# Designing a minibinder against PqqD

The binder covers a patch of β-strands on its target, together with the adjoining loops and a short stretch of helix. The target is PqqD from Roseobacteraceae, a peptide chaperone in pyrroloquinoline quinone biosynthesis.

Target sequence: MSADGQPQRLIVTGDMALALPRHVQLRYNKPREMWLLLAPERVLTPDPIAVVVLEKCDGAKSLHDIAVELSETYAAPVERIEADVIDMMQDLADKGFLTRTEAP

Starting binder, 75 residues: SSEIERLISELKPETIRNEFEFIYERAKEHPGIDEDGLIQLFEILVIPGGPLYSPEDMAKAKKIFAKILKILFGQ

This is the structural model for those sequences.
């Protein structure tokens, strides 16, 4: 229980592996040419960079490992990419669209 | 064919029909989207097209969407 009495917030860190919960889907809508994050009660429209990151969130790779892979594609330091990835994933986690996986 | 498929076929702009087909496919899945999620899909996929559609086509889309919601979630 957090100090404010609210359900505990998942604080996203670079060493975490994240995945979409079973009830959440990432789908492309061809007529609007946009990606949708679909939950039973809510729909989000993630930006293209968030989609690239989400496609790598397989529950096994850490966000740091994802940032390293992205640094091979984008001309930016890994540290900056990781900070941006953490911010994006924190926003989605706060909205209930991501879950943390535990290593066996 | 179901009544929902017939209602969708009555929509004239192909772009509106295609979005309704997307929405209906989502509604058929289990676990599926609930009524609030389906309304949000309509608001994201169909409503912003308003400047591209005639007022008559948009009004019909809203009426047909309301009928679909009633079939899926109403009495």
């Amino acid at each position: 229980m957090s100090a404010d009495g609210q359900p505990q917030r998942l604080i996203v860190t670079g060493d975490m592996a994240l995945a979409l919960p079973r009830h959440v889907q990432l789908r492309y809508n061809k007529p609007r040419e946009m990606w949708l994050l679909l939950a039973p009660e809510r729909v989000l429209t993630p930006d293209p960079i968030a989609v690239v990151v989400l496609e790598k969130c397989d529950g096994a790779k850490s966000l740091h490992d994802i940032a390293v892979e992205l640094s091979e594609t984008y001309a930016a330091p890994v540290e900056r990419i990781e900070a941006d990835v953490i911010d994006m994933m924190q926003d989605l986690a706060d909205k209930g669209f991501l879950t943390r996986t535990e290593a066996p | 064919s179901s009544e929902i498929e017939r209602l969708i076929s009555e929509l004239k702009p192909e772009t509106i029909r295609n979005e309704f087909e997307f929405i209906y496919e989502r509604a058929k899945e289990h676990p599926g989207i609930d009524e609030d999620g389906l309304i949000q899909l309509f608001e994201i996929l169909v409503i912003p097209g308003g400047p591209l559609y005639s007022p008559e086509d948009m009004a019909k889309a809203k009426k047909i969407f309301a009928k679909i919601l009633k079939i899926l979630f109403g009495q």

All structures and binding outcomes here are computer predictions, and none has been measured. Each candidate is built on, and compared with, the best design so far, called the reference. Changes are always to the binder, and the starting design is the first reference.

## The two helices and the loop between them

Binder E19, in helix 2, hydrogen-bonds to target N29 and rests against P31. Binder L45, in helix 3, lies against target N29, R32 and L36. Would E19D+L45E tighten or loosen the grip on the target?

Prediction: Loosen it. No reliable binding pose emerges. Aspartate may be too short for the hydrogen bond, and glutamate puts a charge beside a target leucine, but the two effects cannot be separated.

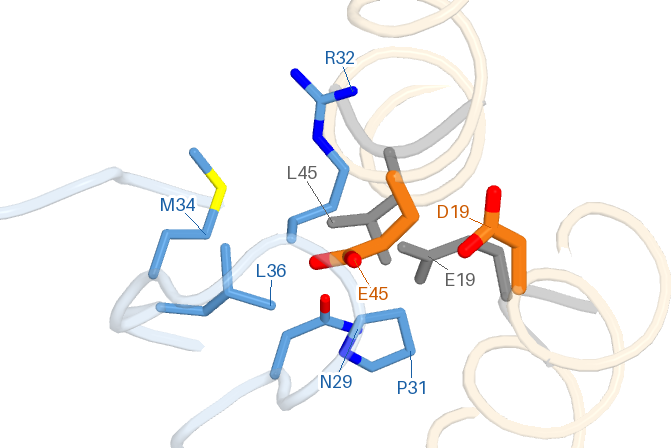
E19D+L45E laid onto the reference pose near target N29, P31, R32, M34 and L36, with old side chains gray, new ones orange and target residues blue. These views use one predicted model apiece and draw its polar contacts as dashes; a bond that most other predictions lack is treated as absent in the text.

Binder D34, in the loop, touches target P40 and E41 and shares a backbone hydrogen bond with that proline. Binder I44, in helix 3, contacts target M34, V43 and T45. Does D34M+I44W sacrifice binding strength?

Prediction: Yes, strength is sacrificed. The binder cannot be placed with confidence. Tryptophan may be too bulky for the space isoleucine fills, though the loop change could also contribute.

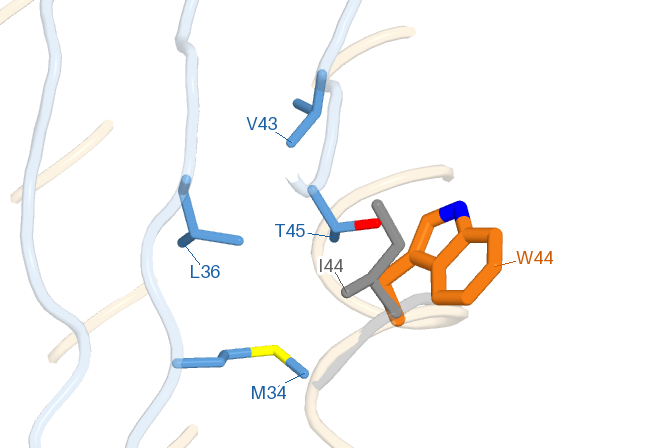
I44W laid onto the reference pose, beside target M34, L36, V43 and T45.

Binder E19 meets target N29 and P31. Does the E19R variant represent an improvement in binding?

Prediction: No, a regression. The complex has no dependable pose. Arginine is longer and positive, and its side chain cannot accept a hydrogen bond, so it probably makes a poor partner for target N29.

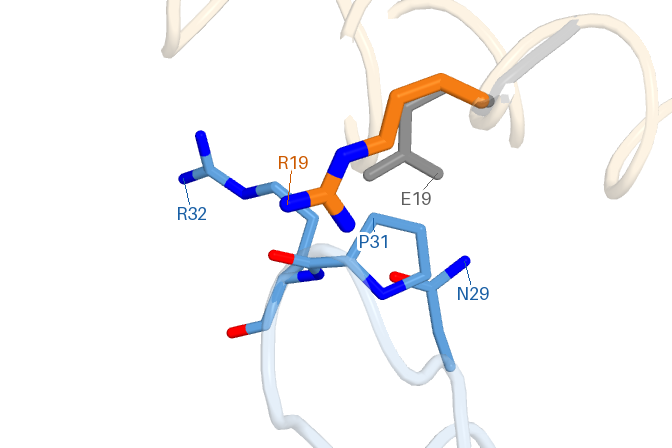
E19R laid onto the reference pose, near target N29, P31 and R32.

Binder D34 sits against target P40 and E41. Does the D34N variant outperform the reference at binding?

Prediction: Yes, it outperforms, and D34N is carried forward. Asparagine keeps the backbone bond to target P40 and the contact with E41. Elsewhere, binder F22 gains contact with target Y28, binder R26 with target R27, and binder H30 hydrogen-bonds to the backbone of target H23. Removing a negative charge beside target E41 plausibly lets the binder settle closer.

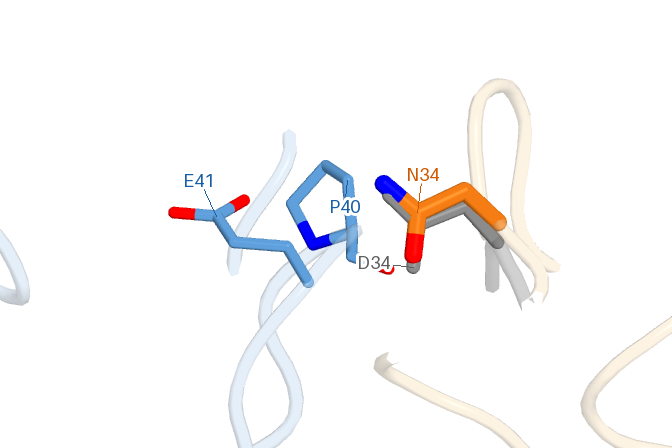
D34N beside target P40 and E41.

Binder H30, in the loop, touches target H23, Q25 and P40 as well as making that hydrogen bond. Binder D36, in helix 3, leans on target E41. What is the verdict on H30M+D36N?

Prediction: Beneficial, and both changes join the reference. Binder M30 lies against target Q25, L38 and A39, while binder N36 only grazes target E41. The gain may come from new nonpolar packing, from less repulsion between acids, or from both.

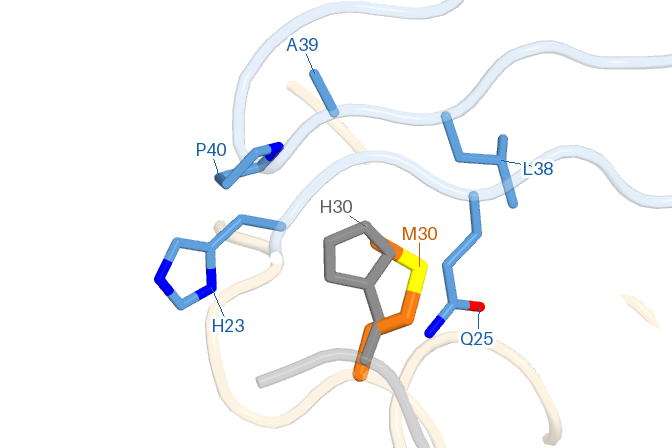
H30M among target H23, Q25, L38, A39 and P40.

## The helix faces over the target's strands

In helix 3, binder L41 covers target L38 and V43, and binder L45 meets target N29, R32 and L36. Would L41M+L45F tighten or loosen the grip?

Prediction: Loosen it, by a wide margin. No trustworthy pose is found. Both replacements are hydrophobic, which suggests that shape matters here too, although either change could be responsible.

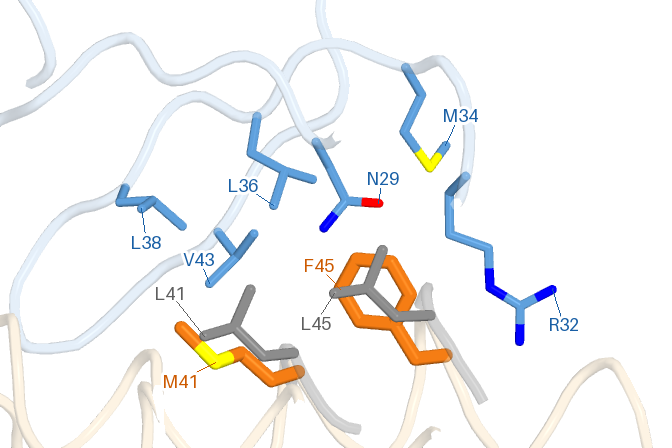
L41M+L45F with target N29, R32, M34, L36, L38 and V43.

Binder Q40, in helix 3, hydrogen-bonds to the backbone of target E41 and V43 and lies along R42 and V43. Does Q40Y sacrifice binding strength?

Prediction: Yes, a great deal of it. The binder's placement becomes uncertain. A rigid aromatic ring probably cannot fit where the slender glutamine approaches the target backbone.

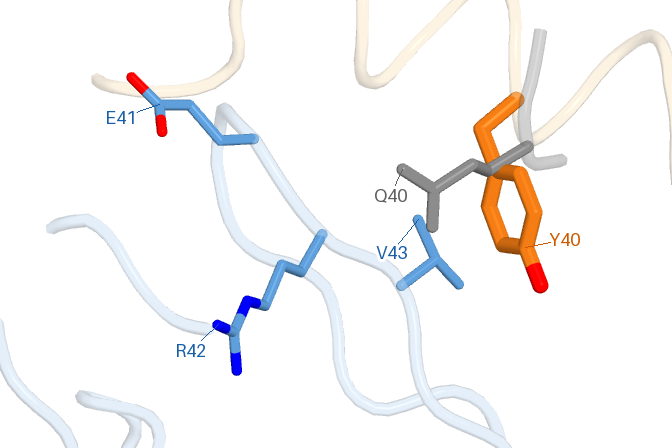
Q40Y beside target E41, R42 and V43.

Binder E19 still bonds to target N29 and touches P31. Is the E19S variant an improvement in binding?

Prediction: No, a large regression. Serine makes no lasting contact with the target. Binder F22 loses target Y28, and binder E29 loses its salt bridge to target R27, although binder I44 gains a backbone hydrogen bond to target R32. Serine seems too short to hold helix 2 in position.

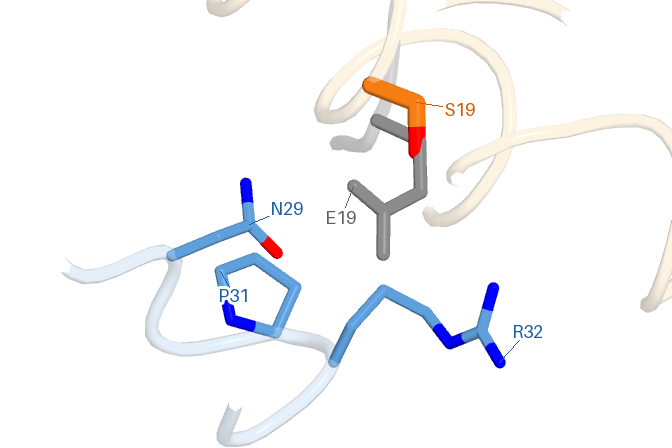
E19S near target N29, P31 and R32.

Binder L45 nestles among target N29, R32 and L36. Does the L45N variant outperform the reference?

Prediction: No, it underperforms badly. No convincing pose remains. Asparagine is close to leucine in size but polar, so the likely cost is lost hydrophobic packing against target L36.

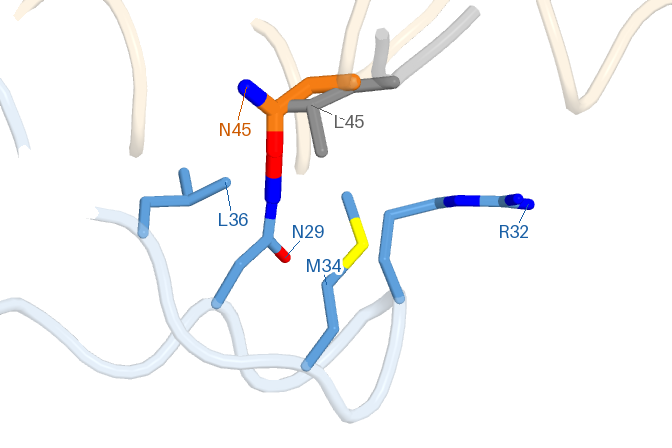
L45N with target N29, R32, M34 and L36.

Binder R26, in helix 2, contacts target R27 and L38, bringing two positive charges close together. What is the verdict on R26I?

Prediction: Beneficial, and R26I enters the reference. Isoleucine touches the same two target residues. It presumably relieves the repulsion while giving target L38 a nonpolar neighbour.

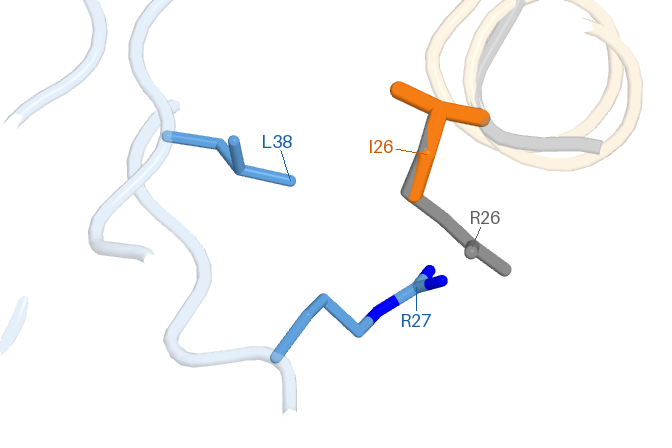
R26I against target R27 and L38.

## The binder's loop and helix 3

Binder M30 rests on target Q25, L38 and A39. Would M30N tighten or loosen the grip?

Prediction: Loosen it. Asparagine hydrogen-bonds to target Q25 but gives up L38 and A39, and binder I26 loses contact with target R27. A polar bond that must compete with water apparently does not repay the lost packing.

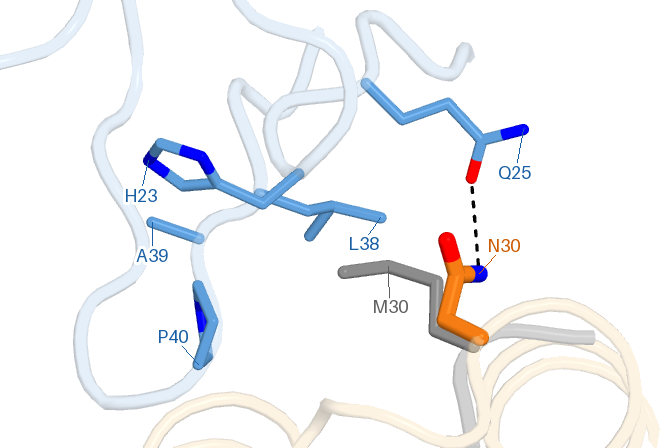
M30N among target H23, Q25, L38, A39 and P40.

Binder G32, in the loop, just brushes target P40, while binder Q40 bonds to the backbone of target E41 and V43. Does G32Q+Q40K sacrifice binding strength?

Prediction: No, strength is about preserved, and the reference stands. Binder Q32 reaches target H23 and P40, while binder K40 touches target V43 without the hydrogen bonds. A gain may offset a loss, or both changes may matter little.

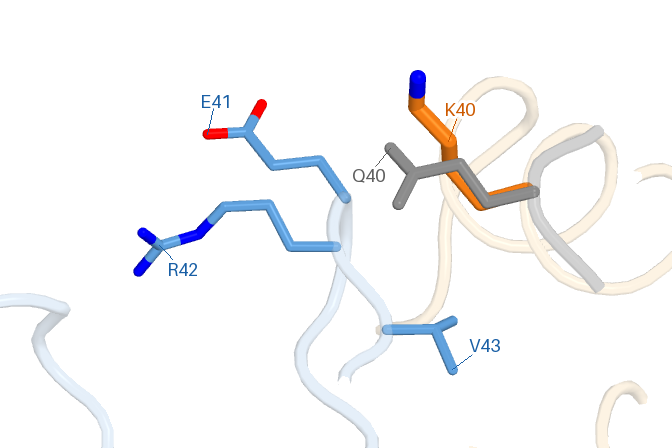
Q40K beside target E41, R42 and V43.

Binder N36 hardly reaches target E41, and binder Q40 engages the target stretch from E41 to V43. Does N36D+Q40E represent an improvement in binding?

Prediction: No, binding is neither better nor worse, and neither change is kept. Binder D36 contacts target E41. Binder E40 keeps the packing on target R42 and V43 and the bond to the V43 backbone. Acids are tolerated here, which hints that H30M mattered more than D36N in the earlier pair.

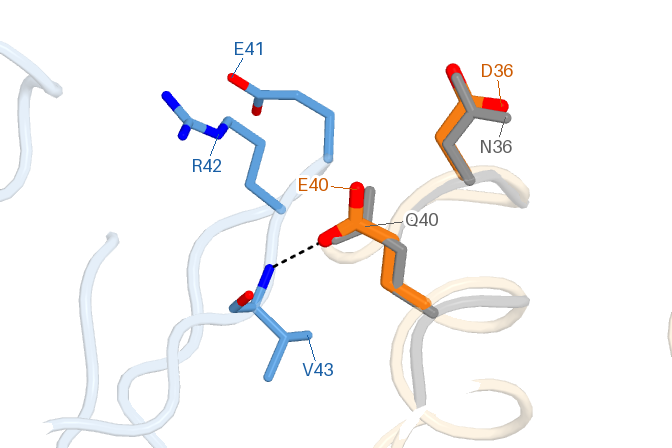
N36D+Q40E with target E41, R42 and V43.

Binder I44 sits on target M34, V43 and T45. Does the I44V variant outperform the reference?

Prediction: No, they perform alike, and isoleucine stays. Valine only skims target R32, M34, L36, V43 and T45. The lighter contacts do not explain the even result, though a branched nonpolar side chain may cover enough of the patch.

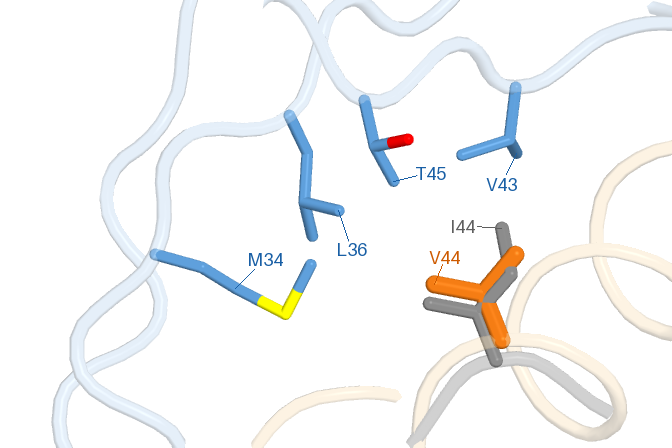
I44V over target M34, L36, V43 and T45.

Binder P48, in helix 3, touches target R32. What is the verdict on P48S?

Prediction: Neutral, so proline remains. Both the serine and the backbone of binder I44 hydrogen-bond to target R32. However, binder I44 loses its packing with target M34, and binder L45 with target R32. The new bonds seem to balance those losses.

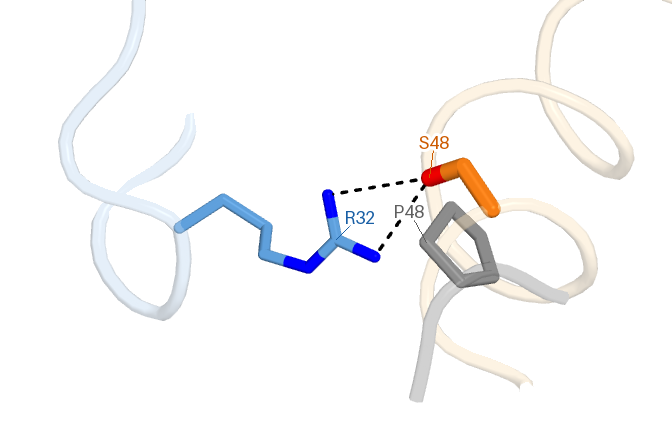
P48S beside target R32.

## Polar and nonpolar contacts along the helices

Binder Q40 both lies along target R42 and V43 and bonds to the nearby backbone. Would Q40L tighten or loosen the grip?

Prediction: Loosen it. Leucine contacts only target R42, and binder I44 slips off target M34. A branched side chain with no polar tip probably suits this stretch of backbone poorly.

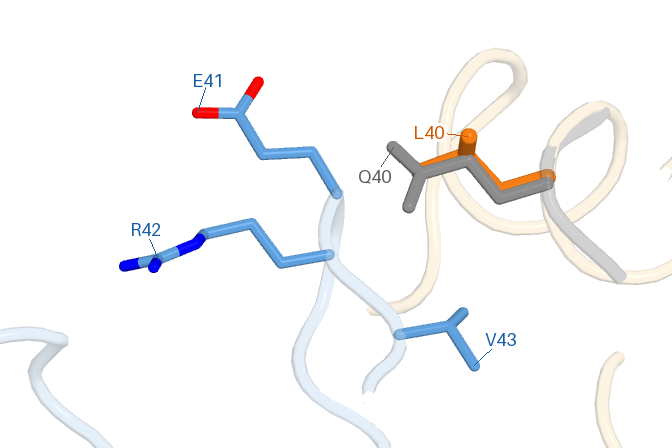
Q40L beside target E41, R42 and V43.

The reference now carries I26, and binder E19 still meets target N29 and P31. Does E19S sacrifice binding strength in this setting?

Prediction: Yes, strength is sacrificed. Serine again finds no stable partner, and binder F22 loses target Y28. Binder N18 picks up target P31, and binder I44 gains a backbone bond to target R32, but these apparently cannot replace the glutamate.

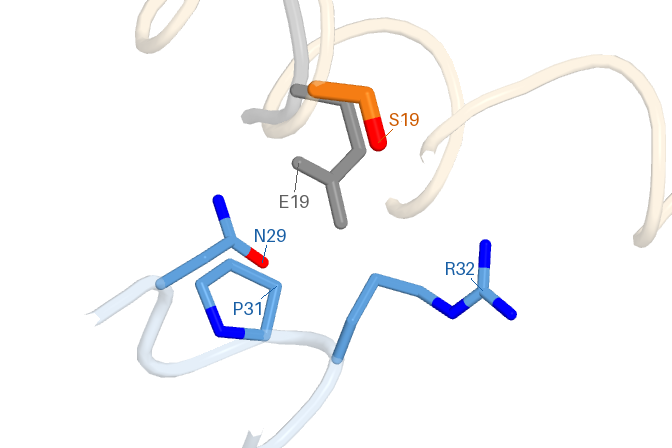
E19S with target N29, P31 and R32.

Binder I44 spans target M34, V43 and T45. Is the I44A variant an improvement in binding?

Prediction: No, a regression. Alanine makes only a glancing contact with target R32, although binder N18 gains target P31. Unlike valine, a lone methyl group is probably too small to cover the patch.

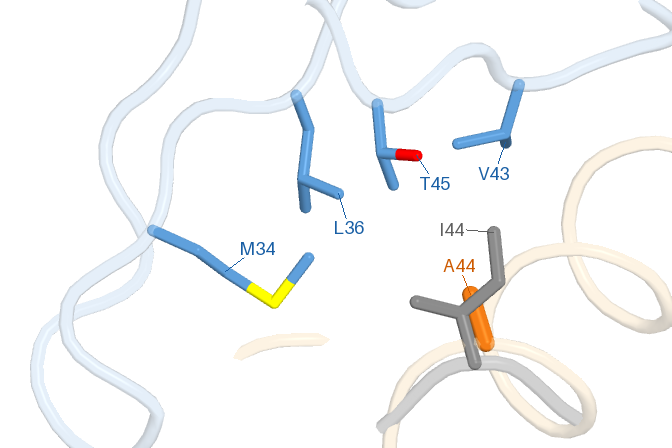
I44A over target M34, L36, V43 and T45.

Binder Q40 bonds to the backbone of both target E41 and V43. Does Q40E on its own outperform the reference?

Prediction: No, they perform alike, and glutamine stays. Glutamate retains the packing on target R42 and V43 and the bond to the V43 backbone. The bond to target E41 therefore looks dispensable.

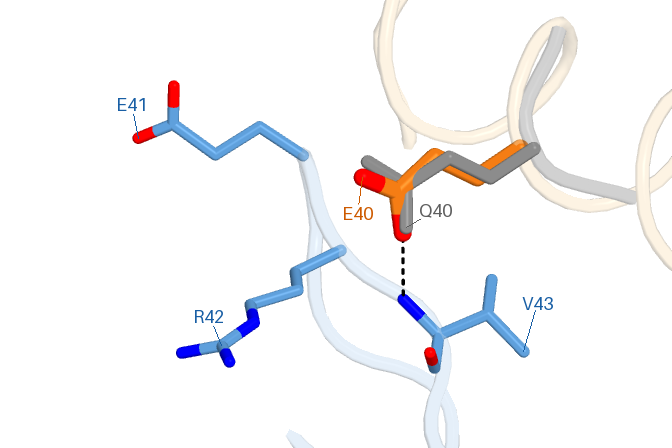
Q40E beside target E41, R42 and V43.

## The whole interface

The best design carries R26I+H30M+D34N+D36N. It is predicted to bind far better than the start, with a confidently modelled interface.

Final sequence: SSEIERLISELKPETIRNEFEFIYEIAKEMPGINENGLIQLFEILVIPGGPLYSPEDMAKAKKIFAKILKILFGQ

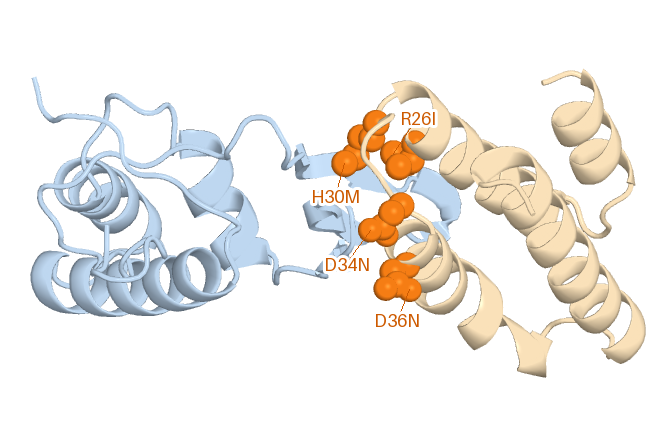
The final complex, with the target pale blue, the binder pale orange and the side chains that differ from the start shown as orange spheres.

On binder helix 2, the predictions favor glutamate at 19 to reach target N29, ahead of serine or arginine. They prefer isoleucine to arginine at 26, beside target R27 and L38. Binder F22 supplies packing and binder E29 a salt bridge to target R27, though neither is varied.

In the binder's loop, they favor methionine over asparagine at 30, against target L38 and A39. At 34 they favor neutral asparagine over aspartate, next to target E41, with the backbone bond to target P40 intact.

On binder helix 3, they favor a long, flexible, polar side chain at 40, such as glutamine or glutamate, to meet the target backbone. Position 44 does best with isoleucine or valine, and leucines remain the best-supported choice at 41 and 45. Positions 36 and 48 appear more forgiving.

The predictions argue against tyrosine or leucine at binder position 40, alanine at 44 and polar residues at 45. Aromatic rings at 44 or 45 also look risky, though they appear only in paired changes.